The target was the TonB protein of the Gram-negative bacterium Roseomonas.

Target sequence: MRIQGANPGADWMAAFRAWLDRNGYYPQMAAMAGEDGTATVRFTVLKNGRVQDLRLVSRSGSKWLDMGAQAMLRDKTLPPFPEGTRADSTEITLTIDYILIRR

Starting nanobody (VHH), numbered sequentially along the chain: QVQLVESGGGLVQAGGSLRLSCAASGRTDGIFLVGWFRQAPGKERESVAAIEIASGRTHYADSVKGRFTISRDNSKNTVYLQMNSLKPEDTAVYYCAAEAVDPGNPFTVTRYWGQGTQVTVSS

In silico complex, binder last:
């Protein structure tokens, strides 16, 4: 995955990456259908961790992956900005590589 | 890392029933989805049924709805496919598949396959 945007503090990007590791998932309908691909979403994160203006900016080729990338973030509270951060918000572009390994 | 063994296939008359079993072994803690696929001669492998391990939610192909039931026994790491009202069109090799999340990346999944079990439905 790739996270792009103005970092409100180095600790925040690390916290968000850790949040993705704990809260991320492969959408089960996509996994069942054998679908993989790359989805890109864009959103605004407020200082308190709230998400605004969430939208899909690049489709993966799977409606399940595209919906799941958005659902992972919709109505969730992300890590808040570190204490003393001057920025009130930041715009994040998140690129998720969904990989299905066939064995 | 994950091994799947199917059993319960065989020859059955049309209208009859069979119960398939899929036993999982190895590192099974990341498995979140188990399903049955089938492949008839000269055709592509197709999804039949699947069960979500955490929720127990089930999914079925239209061609088997009302006739086939997928279920699980988490204490035995085993998933079953009860096949009722069998038709000659159900003749195929049936494969169990399990999908496991990668421990280091929640956006990466590995699909494992069993060897398959033959189901033959005679008229």
């Amino acid at each position: 995955m790739r996270i792009q945007g103005a970092n409100p503090g180095a600790d925040w990007m690390a916290a968000f990456r850790a949040w993705l590791d704990r809260n991320g998932y492969y959408p089960q309908m996509a996994a069942m259908a054998g679908e993989d691909g790359t989805a890109t979403v864009r959103f605004t994160v407020l200082k308190n961790g709230r998400v605004q203006d969430l939208r899909l900016v690049s489709r993966s080729g799977s409606k399940w992956l595209d919906m799941g990338a958005q659902a992972m973030l919709r109505d969730k509270t992300l890590p808040p900005f570190p204490e003393g951060t001057r920025a009130d918000s930041t715009e994040i572009t998140l690129t998720i590589d969904y990989i299905l390994i066939r064995r | 890392q994950v091994q799947l063994v199917e059993s319960g296939g065989g020859l059955v008359q049309a209208g009859g029933s069979l119960r398939l079993s899929c036993a999982a072994s190895g590192r099974t803690d990341g498995i979140f989805l188990v399903g049955w696929f089938r492949q008839a001669p000269g055709k592509e492998r197709e999804s039949v049924a699947a069960i979500e391990i955490a929720s127990g939610r089930t999914h079925y192909a239209d061609s088997v709805k009302g006739r086939f039931t997928i279920s699980r026994d988490n204490s035995k790491n085993t998933v079953y496919l009860q096949m009722n009202s069998l038709k000659p069109e159900d003749t195929a090799v049936y494969y169990c598949a399990a999908e496991a999340v990668d421990p280091g990346n929640p956006f990466t999944v590995t699909r494992y396959w069993g060897q398959g079990t033959q189901v033959t439905v005679s008229s």

All structures here were computed, and every verdict on binding is a prediction drawn from their interfaces, not a measurement.

The first step was P106G, in the binder's CDR3, and as a result predicted affinity decreased. Pro106 had rested against the target's Asp21 and Gly24. Glycine kept the backbone hydrogen bond to target Tyr26 but lost both packing contacts. Having no side chain, it probably also left the loop more flexible. The starting design remained the current lead.

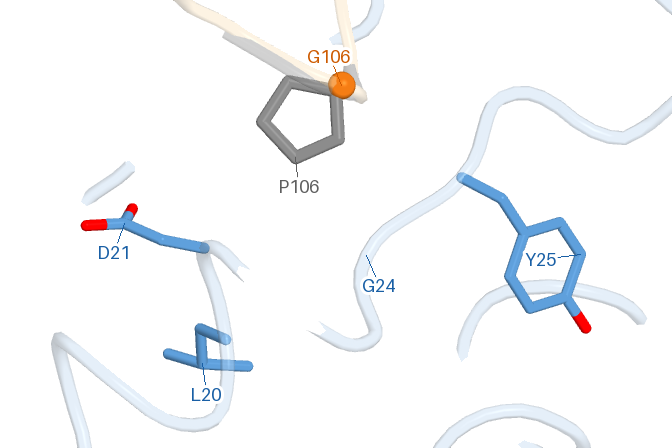
P106G near target Leu20, Asp21, Gly24 and Tyr25, with the old side chain gray, the new one orange and target residues blue. Throughout, dashed lines are the polar contacts of just the one model drawn; only those that persist from model to model count as bonds in the text.

Carrying A50G in CDR2 and E99R in CDR3, the binder was expected to attach much less firmly. Gly50 lost alanine's contact with target Met32. Arg99 still touched target Ala31, as glutamate had, and took over hydrogen bonds to the backbone of Ala31 and Met32 from the binder's Arg111, which now lay near the target's Arg102. Binder Glu52 also left target Gln28. The new bonds thus only replaced existing ones while packing was lost, though neither edit could be blamed individually. Both were dropped.

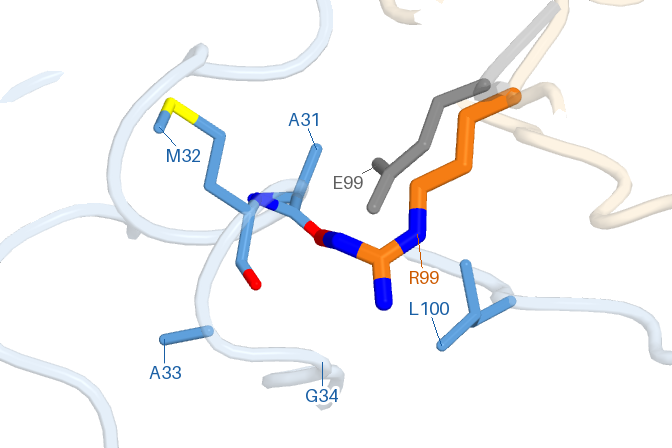
E99R beside target Ala31, Met32, Ala33, Gly34 and Leu100.

Following F107L, the modelled binder bound far more weakly. Phe107, in CDR3, had nestled among the target's Gly24, Tyr25, Met72, Ile96 and Tyr98 while hydrogen bonding through its backbone to Ile99. Leucine kept most of this and gained target Met1, but no longer reached Met72. Binder Arg111 again approached target Arg102. Hydrophobicity alone seemed insufficient here, perhaps because leucine filled the pocket less fully than a flat ring. Phenylalanine stayed.

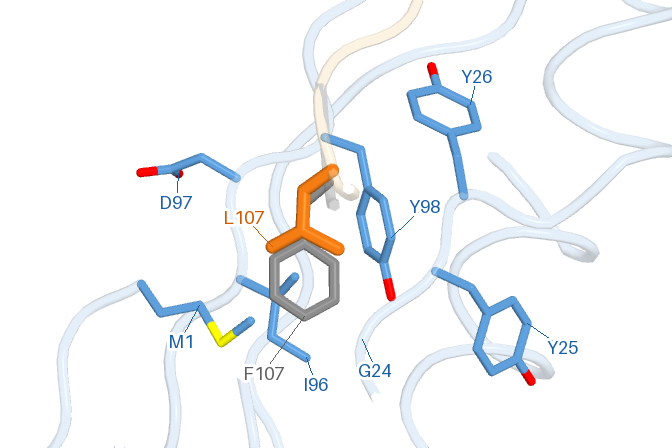
F107L among target Met1, Gly24, Tyr25, Tyr26, Ile96, Asp97 and Tyr98.

Against the current lead, T108S was predicted to leave binding essentially unchanged. The binder's Thr108 had lain against Ile99 and Ile101 on a target strand, whereas serine, one methyl group smaller, only grazed them and Tyr26. That packing apparently contributed little, and the edit was not kept.

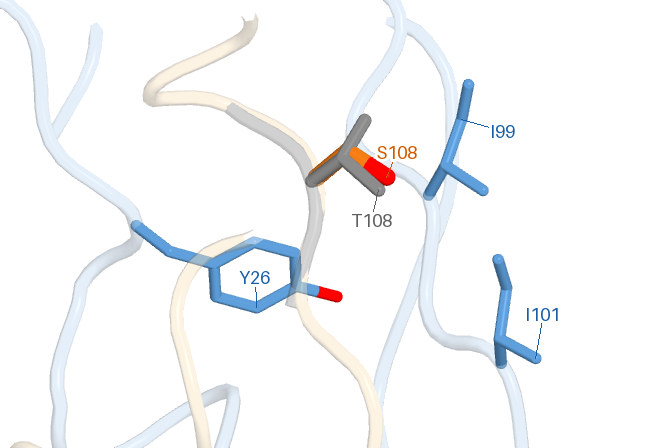
T108S beside target Tyr26, Ile99 and Ile101.

The G30S variant was assessed next, and in the prediction it bound about as strongly as the current lead. Neither glycine nor serine at this CDR1 position made a lasting contact with the target, so the added hydroxyl had no evident partner there. Gly30 was retained.

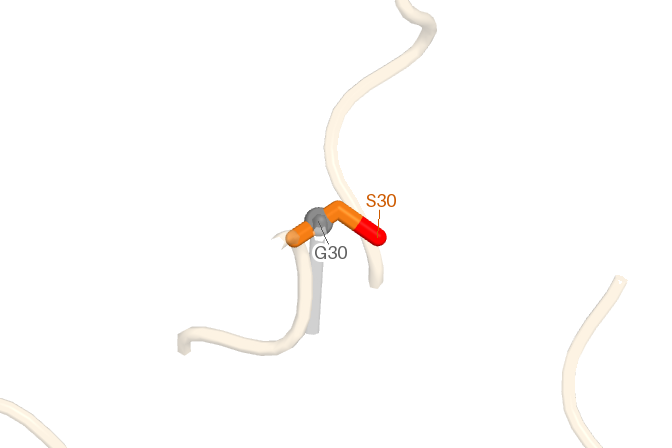
G30S, with no target residue close enough to be drawn.

Following F32Y in CDR1 and Y112I in CDR3, the target was predicted to be bound far worse than by the current lead. The binder's Phe32 had touched Gln28 and Ala31 on a target helix, but tyrosine kept only Gln28. Binder Tyr112 had lain against target Arg103, which the shorter isoleucine hardly reached. Packing thinned in two places, and either could have mattered. The pair was discarded.

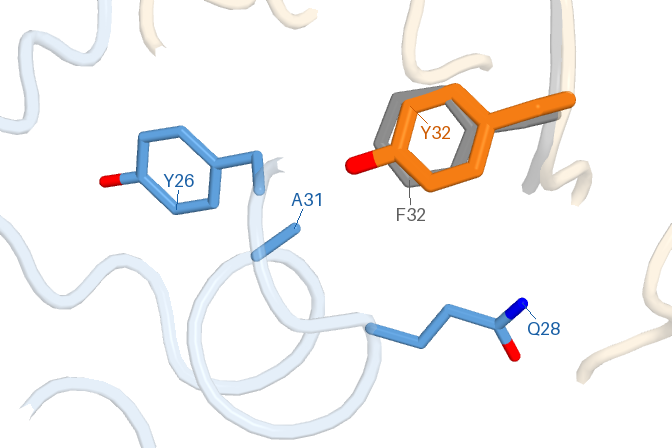
F32Y near target Tyr26, Gln28 and Ala31.

With P106V, computed affinity held. Valine lost proline's contact with target Asp21 but kept the packing on Gly24 and the backbone bond to Tyr26. Set beside the glycine result, this suggested that the ring itself was dispensable, provided a side chain covered Gly24 or restrained the loop. With nothing gained, proline stayed.

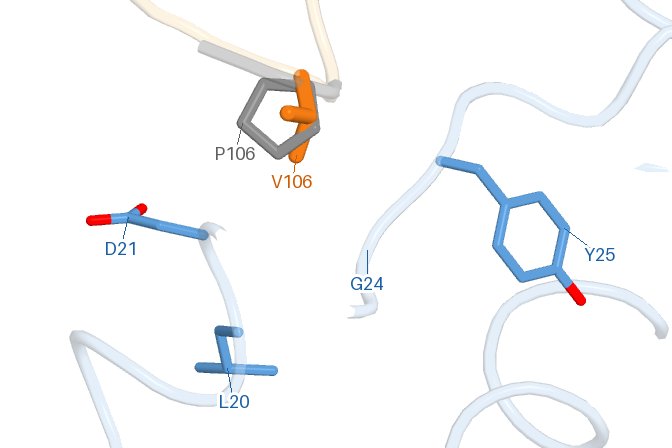
P106V near target Leu20, Asp21, Gly24 and Tyr25.

Carrying F107H, the binder was predicted to attach far less firmly. Histidine preserved the contacts with target Gly24, Tyr25, Ile96 and Tyr98, and the backbone bond to Ile99, but like leucine it missed Met72. A smaller, more polar ring was probably a poor match for this largely nonpolar pocket, and the edit was rejected.

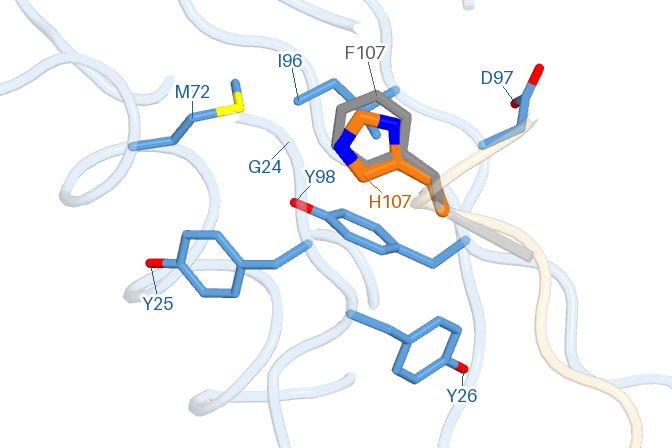
F107H among target Gly24, Tyr25, Tyr26, Met72, Ile96, Asp97 and Tyr98.

After T108R, the modelled binder bound about as strongly as before. Arginine packed against target Ile99 and Ile101 as threonine had, presumably through its hydrocarbon stem. Binder Arg111 came close to target Arg102 without a net penalty, so that meeting of positive charges was unlikely to explain the earlier losses by itself. The current lead was unchanged.

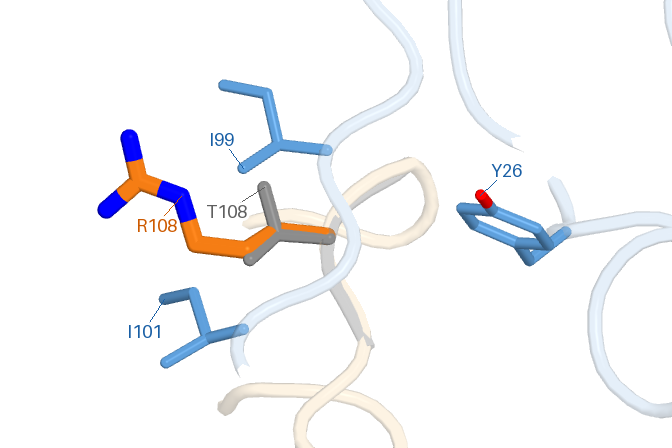
T108R beside target Tyr26, Ile99 and Ile101.

Against the current lead, L33A in CDR1 together with T108Y was predicted to make a much poorer binder. The binder's Leu33 had covered target Ala31 and Met32, whereas alanine only brushed Gln28. Tyr108 kept target Ile99 but lost Ile101, and binder His59 picked up target Met29. Nonpolar contact had shrunk on both helix and strand, though this step could not apportion the cost. Neither edit was kept.

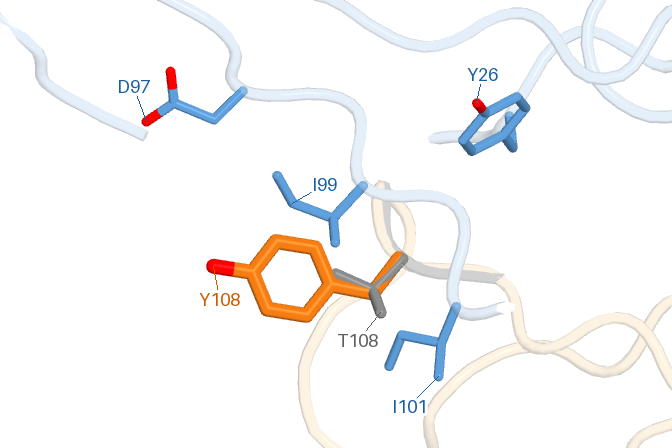
T108Y near target Tyr26, Asp97, Ile99 and Ile101.

The variant with E99Y and T108V was computed to bind much more strongly than the current lead. Where the binder's Glu99 had touched only target Ala31, tyrosine covered both Ala31 and Met32, replacing a charge with a ring beside two nonpolar residues. Val108 kept threonine's contacts with target Ile99 and Ile101, with a methyl in place of the hydroxyl.

Neighboring residues adjusted too. Binder Leu33 gained target Gln28, and binder Phe32 lost Ala31. Binder Arg111 gave up its bonds to the backbone of target Ala31 and Met32, settling against Leu100 and near Arg102. A better nonpolar fit plausibly outweighed those bonds, although the two edits shared the credit. This variant became the current lead.

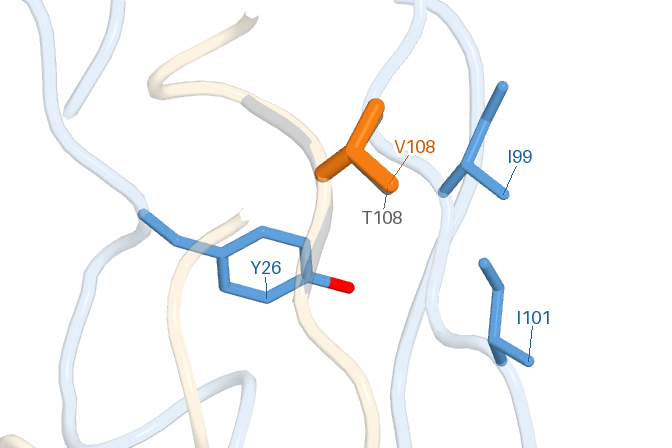
T108V beside target Tyr26, Ile99 and Ile101.

Following Y99F, the target was expected to be bound better than by the current lead. Phenylalanine touched the same target residues as tyrosine, Ala31 and Met32, so the contacts alone did not explain the gain. The hydroxyl had made no hydrogen bond to the target, and removing it may have spared the cost of burying a polar group. The current lead now carried Phe99 and Val108.

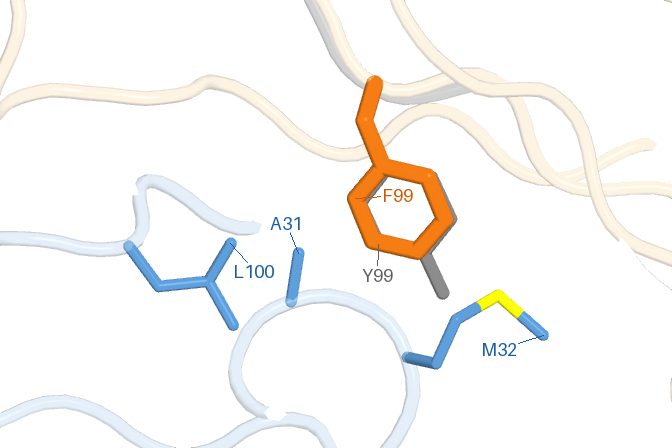
Y99F beside target Ala31, Met32 and Leu100.

As a result of F107Y and R111Y, predicted affinity fell sharply. Tyr107 still reached target Met72, added Met1 and hydrogen bonded to the backbone of Leu20, but lost Tyr25. Tyr111 preserved arginine's packing on target Leu100 and Arg102 and its backbone bonds to Ile101 and Arg103, while removing the like-charge pairing. The contacts gave no clear reason for so large a loss. The extra hydroxyl may have shifted the ring at 107, but the edits were not separated, and both were dropped.

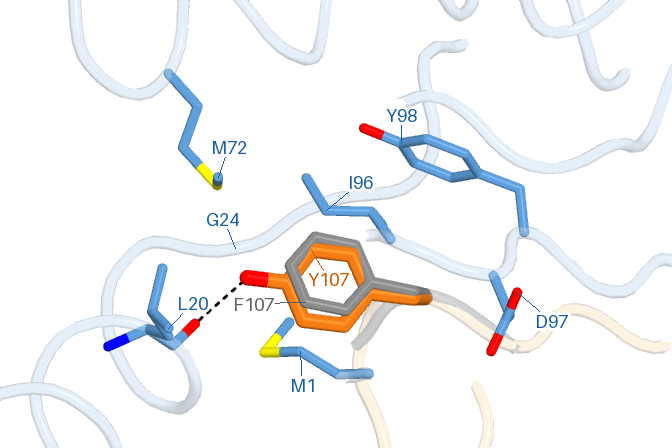
F107Y among target Met1, Leu20, Gly24, Met72, Ile96, Asp97 and Tyr98.

Carrying L33G and F99G, the binder was expected to attach much less firmly. Its Leu33 had covered target Gln28 and Met32, and its Phe99 had covered Ala31 and Met32. The glycines scarcely touched Met32. Binder Ala50 also lost Met32, Glu52 lost a hydrogen bond to target Gln28, and Arg111 stopped packing on target Arg102. New contacts from binder Phe32 to Gln28 and Ala31 evidently could not compensate for stripping the helix of its cover. The current lead stood.

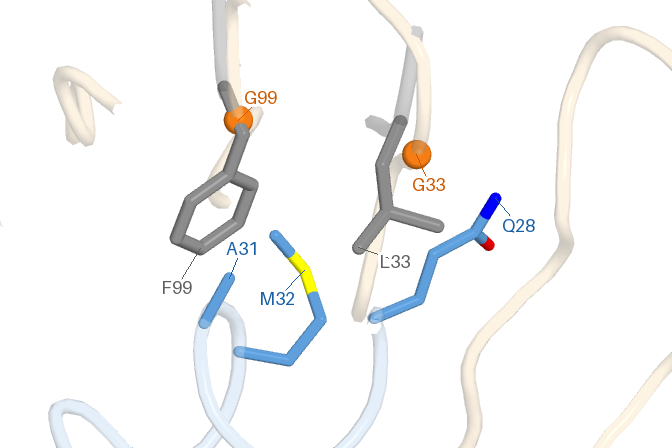
L33G and F99G facing target Gln28, Ala31 and Met32.

Following L33A alone, the modelled binder bound more weakly. Alanine still touched target Met32 but not Gln28. The binder's framework residue Phe37 lost Met32 and its Glu52 lost the bond to Gln28, while binder Phe32 gained Gln28 and Ala31 and His59 gained target Met29. This isolated a contribution from Leu33, whose bulk probably helped seat the helix against the surrounding binder residues. Leucine stayed.

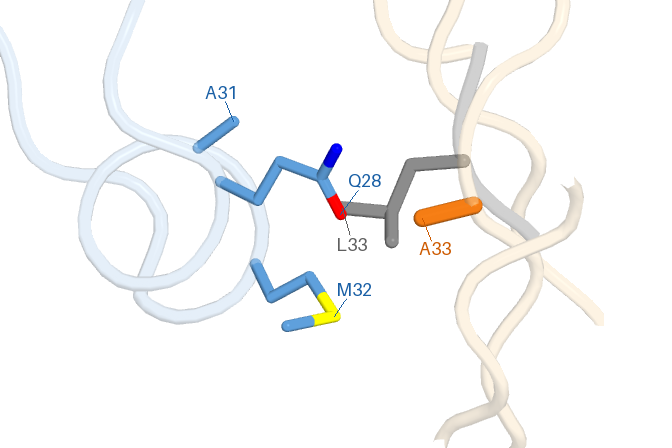
L33A facing target Gln28, Ala31 and Met32.

Against the current lead, V109L with R111W was predicted to give a far poorer binder. Leu109 kept valine's packing on target Tyr26 and Leu100 and its backbone bonds to Ile99 and Ile101, and also reached Ala31. Trp111, however, lost arginine's packing and its backbone bonds to target Ile101 and Arg103. Binder Leu33 and Phe37 came away from the target helix, although Phe32 moved onto it. Added bulk at either position may have disturbed the pairing of CDR3 with the target strand. Both edits were discarded.

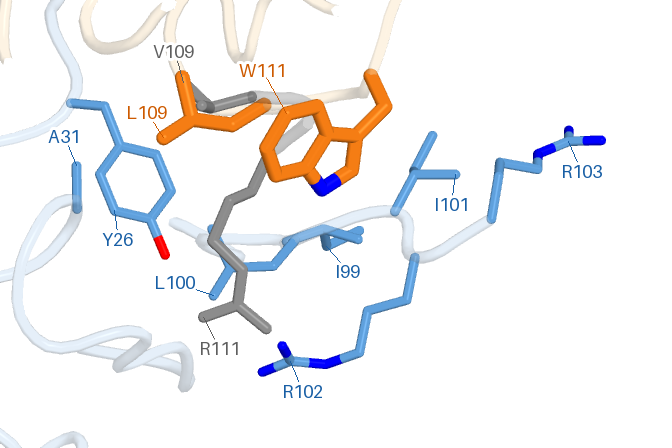
V109L and R111W along target Tyr26, Ala31, Ile99, Leu100, Ile101, Arg102 and Arg103.

The variant with L33K and V108A was computed to bind far less strongly than the current lead. Lys33 kept leucine's contacts with target Gln28 and Met32 and hydrogen bonded to Gln28, but binder Glu52 lost its own bond there. Ala108 lost valine's packing, merely skimming target Tyr26 and Ile99, and binder Phe107 slipped off target Tyr25. Since serine had been tolerated at 108 in the starting design, a charge beside Met32 was a plausible culprit, though it was not isolated. Neither edit was adopted.

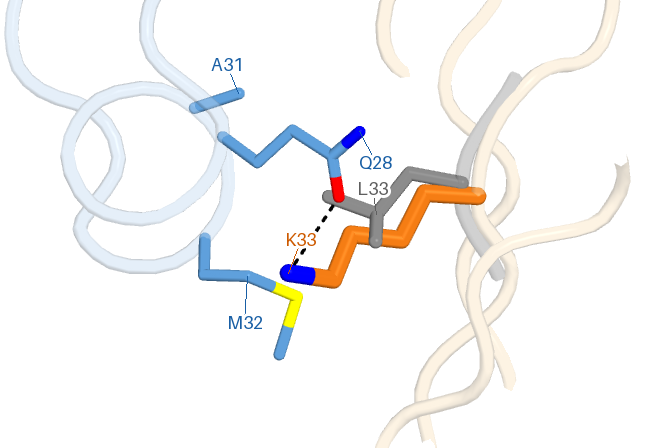
L33K facing target Gln28, Ala31 and Met32.

Following V108E and Y112R, the target was predicted to be bound about as well as by the current lead. Glu108 packed on target Ile99 and Ile101 as valine had. Arg112 kept tyrosine's contact with target Arg103 despite their like charges, while binder Arg111 lost target Leu100. Both positions seemed to accept long charged side chains, unless opposing effects cancelled. The edits were not carried forward.

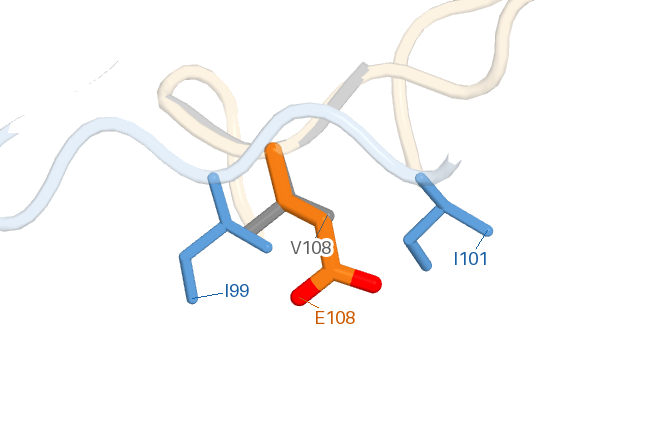
V108E beside target Ile99 and Ile101.

The best design overall came from the Y99F step and differed from the start by E99F and T108V. It was predicted to bind far better, with a confidently modelled interface.

Final sequence: QVQLVESGGGLVQAGGSLRLSCAASGRTDGIFLVGWFRQAPGKERESVAAIEIASGRTHYADSVKGRFTISRDNSKNTVYLQMNSLKPEDTAVYYCAAFAVDPGNPFVVTRYWGQGTQVTVSS

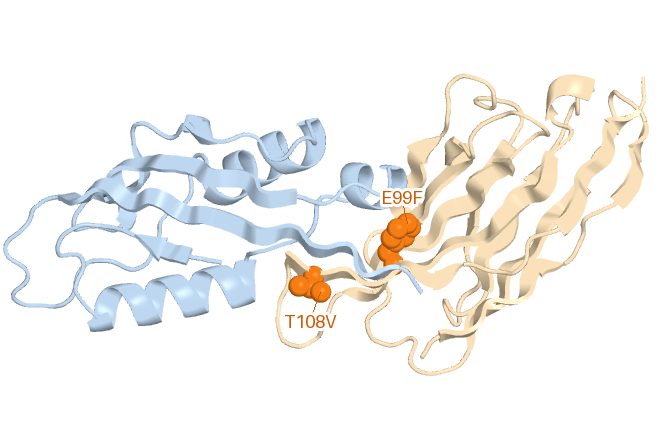
The final complex, with the target pale blue, the binder pale orange and the side chains changed from the start as orange spheres.

The predictions favored a binder that paired its CDR3 backbone with the target's Ile99, Ile101 and Arg103, through positions 107, 109 and 111. Phenylalanine was preferred at 107, reaching Met72 in the target pocket lined by Tyr25, Ile96 and Tyr98. Val109 and Arg111 were best left in place, although their replacements were tested only alongside other edits. Position 106 favored proline or valine over glycine.

On the target helix, the predictions favored nonpolar cover for Ala31 and Met32, with phenylalanine at binder position 99 and leucine at 33, accompanied by Phe37 and Ala50. Binder position 108 was more permissive, and every tolerated residue there retained at least a touch on target Ile101. The changes to avoid were smaller or more polar residues at 107, trimming the side chains around Met32, and probably placing charges beside it. New hydrogen bonds did not rescue predicted binding in variants that also lost packing.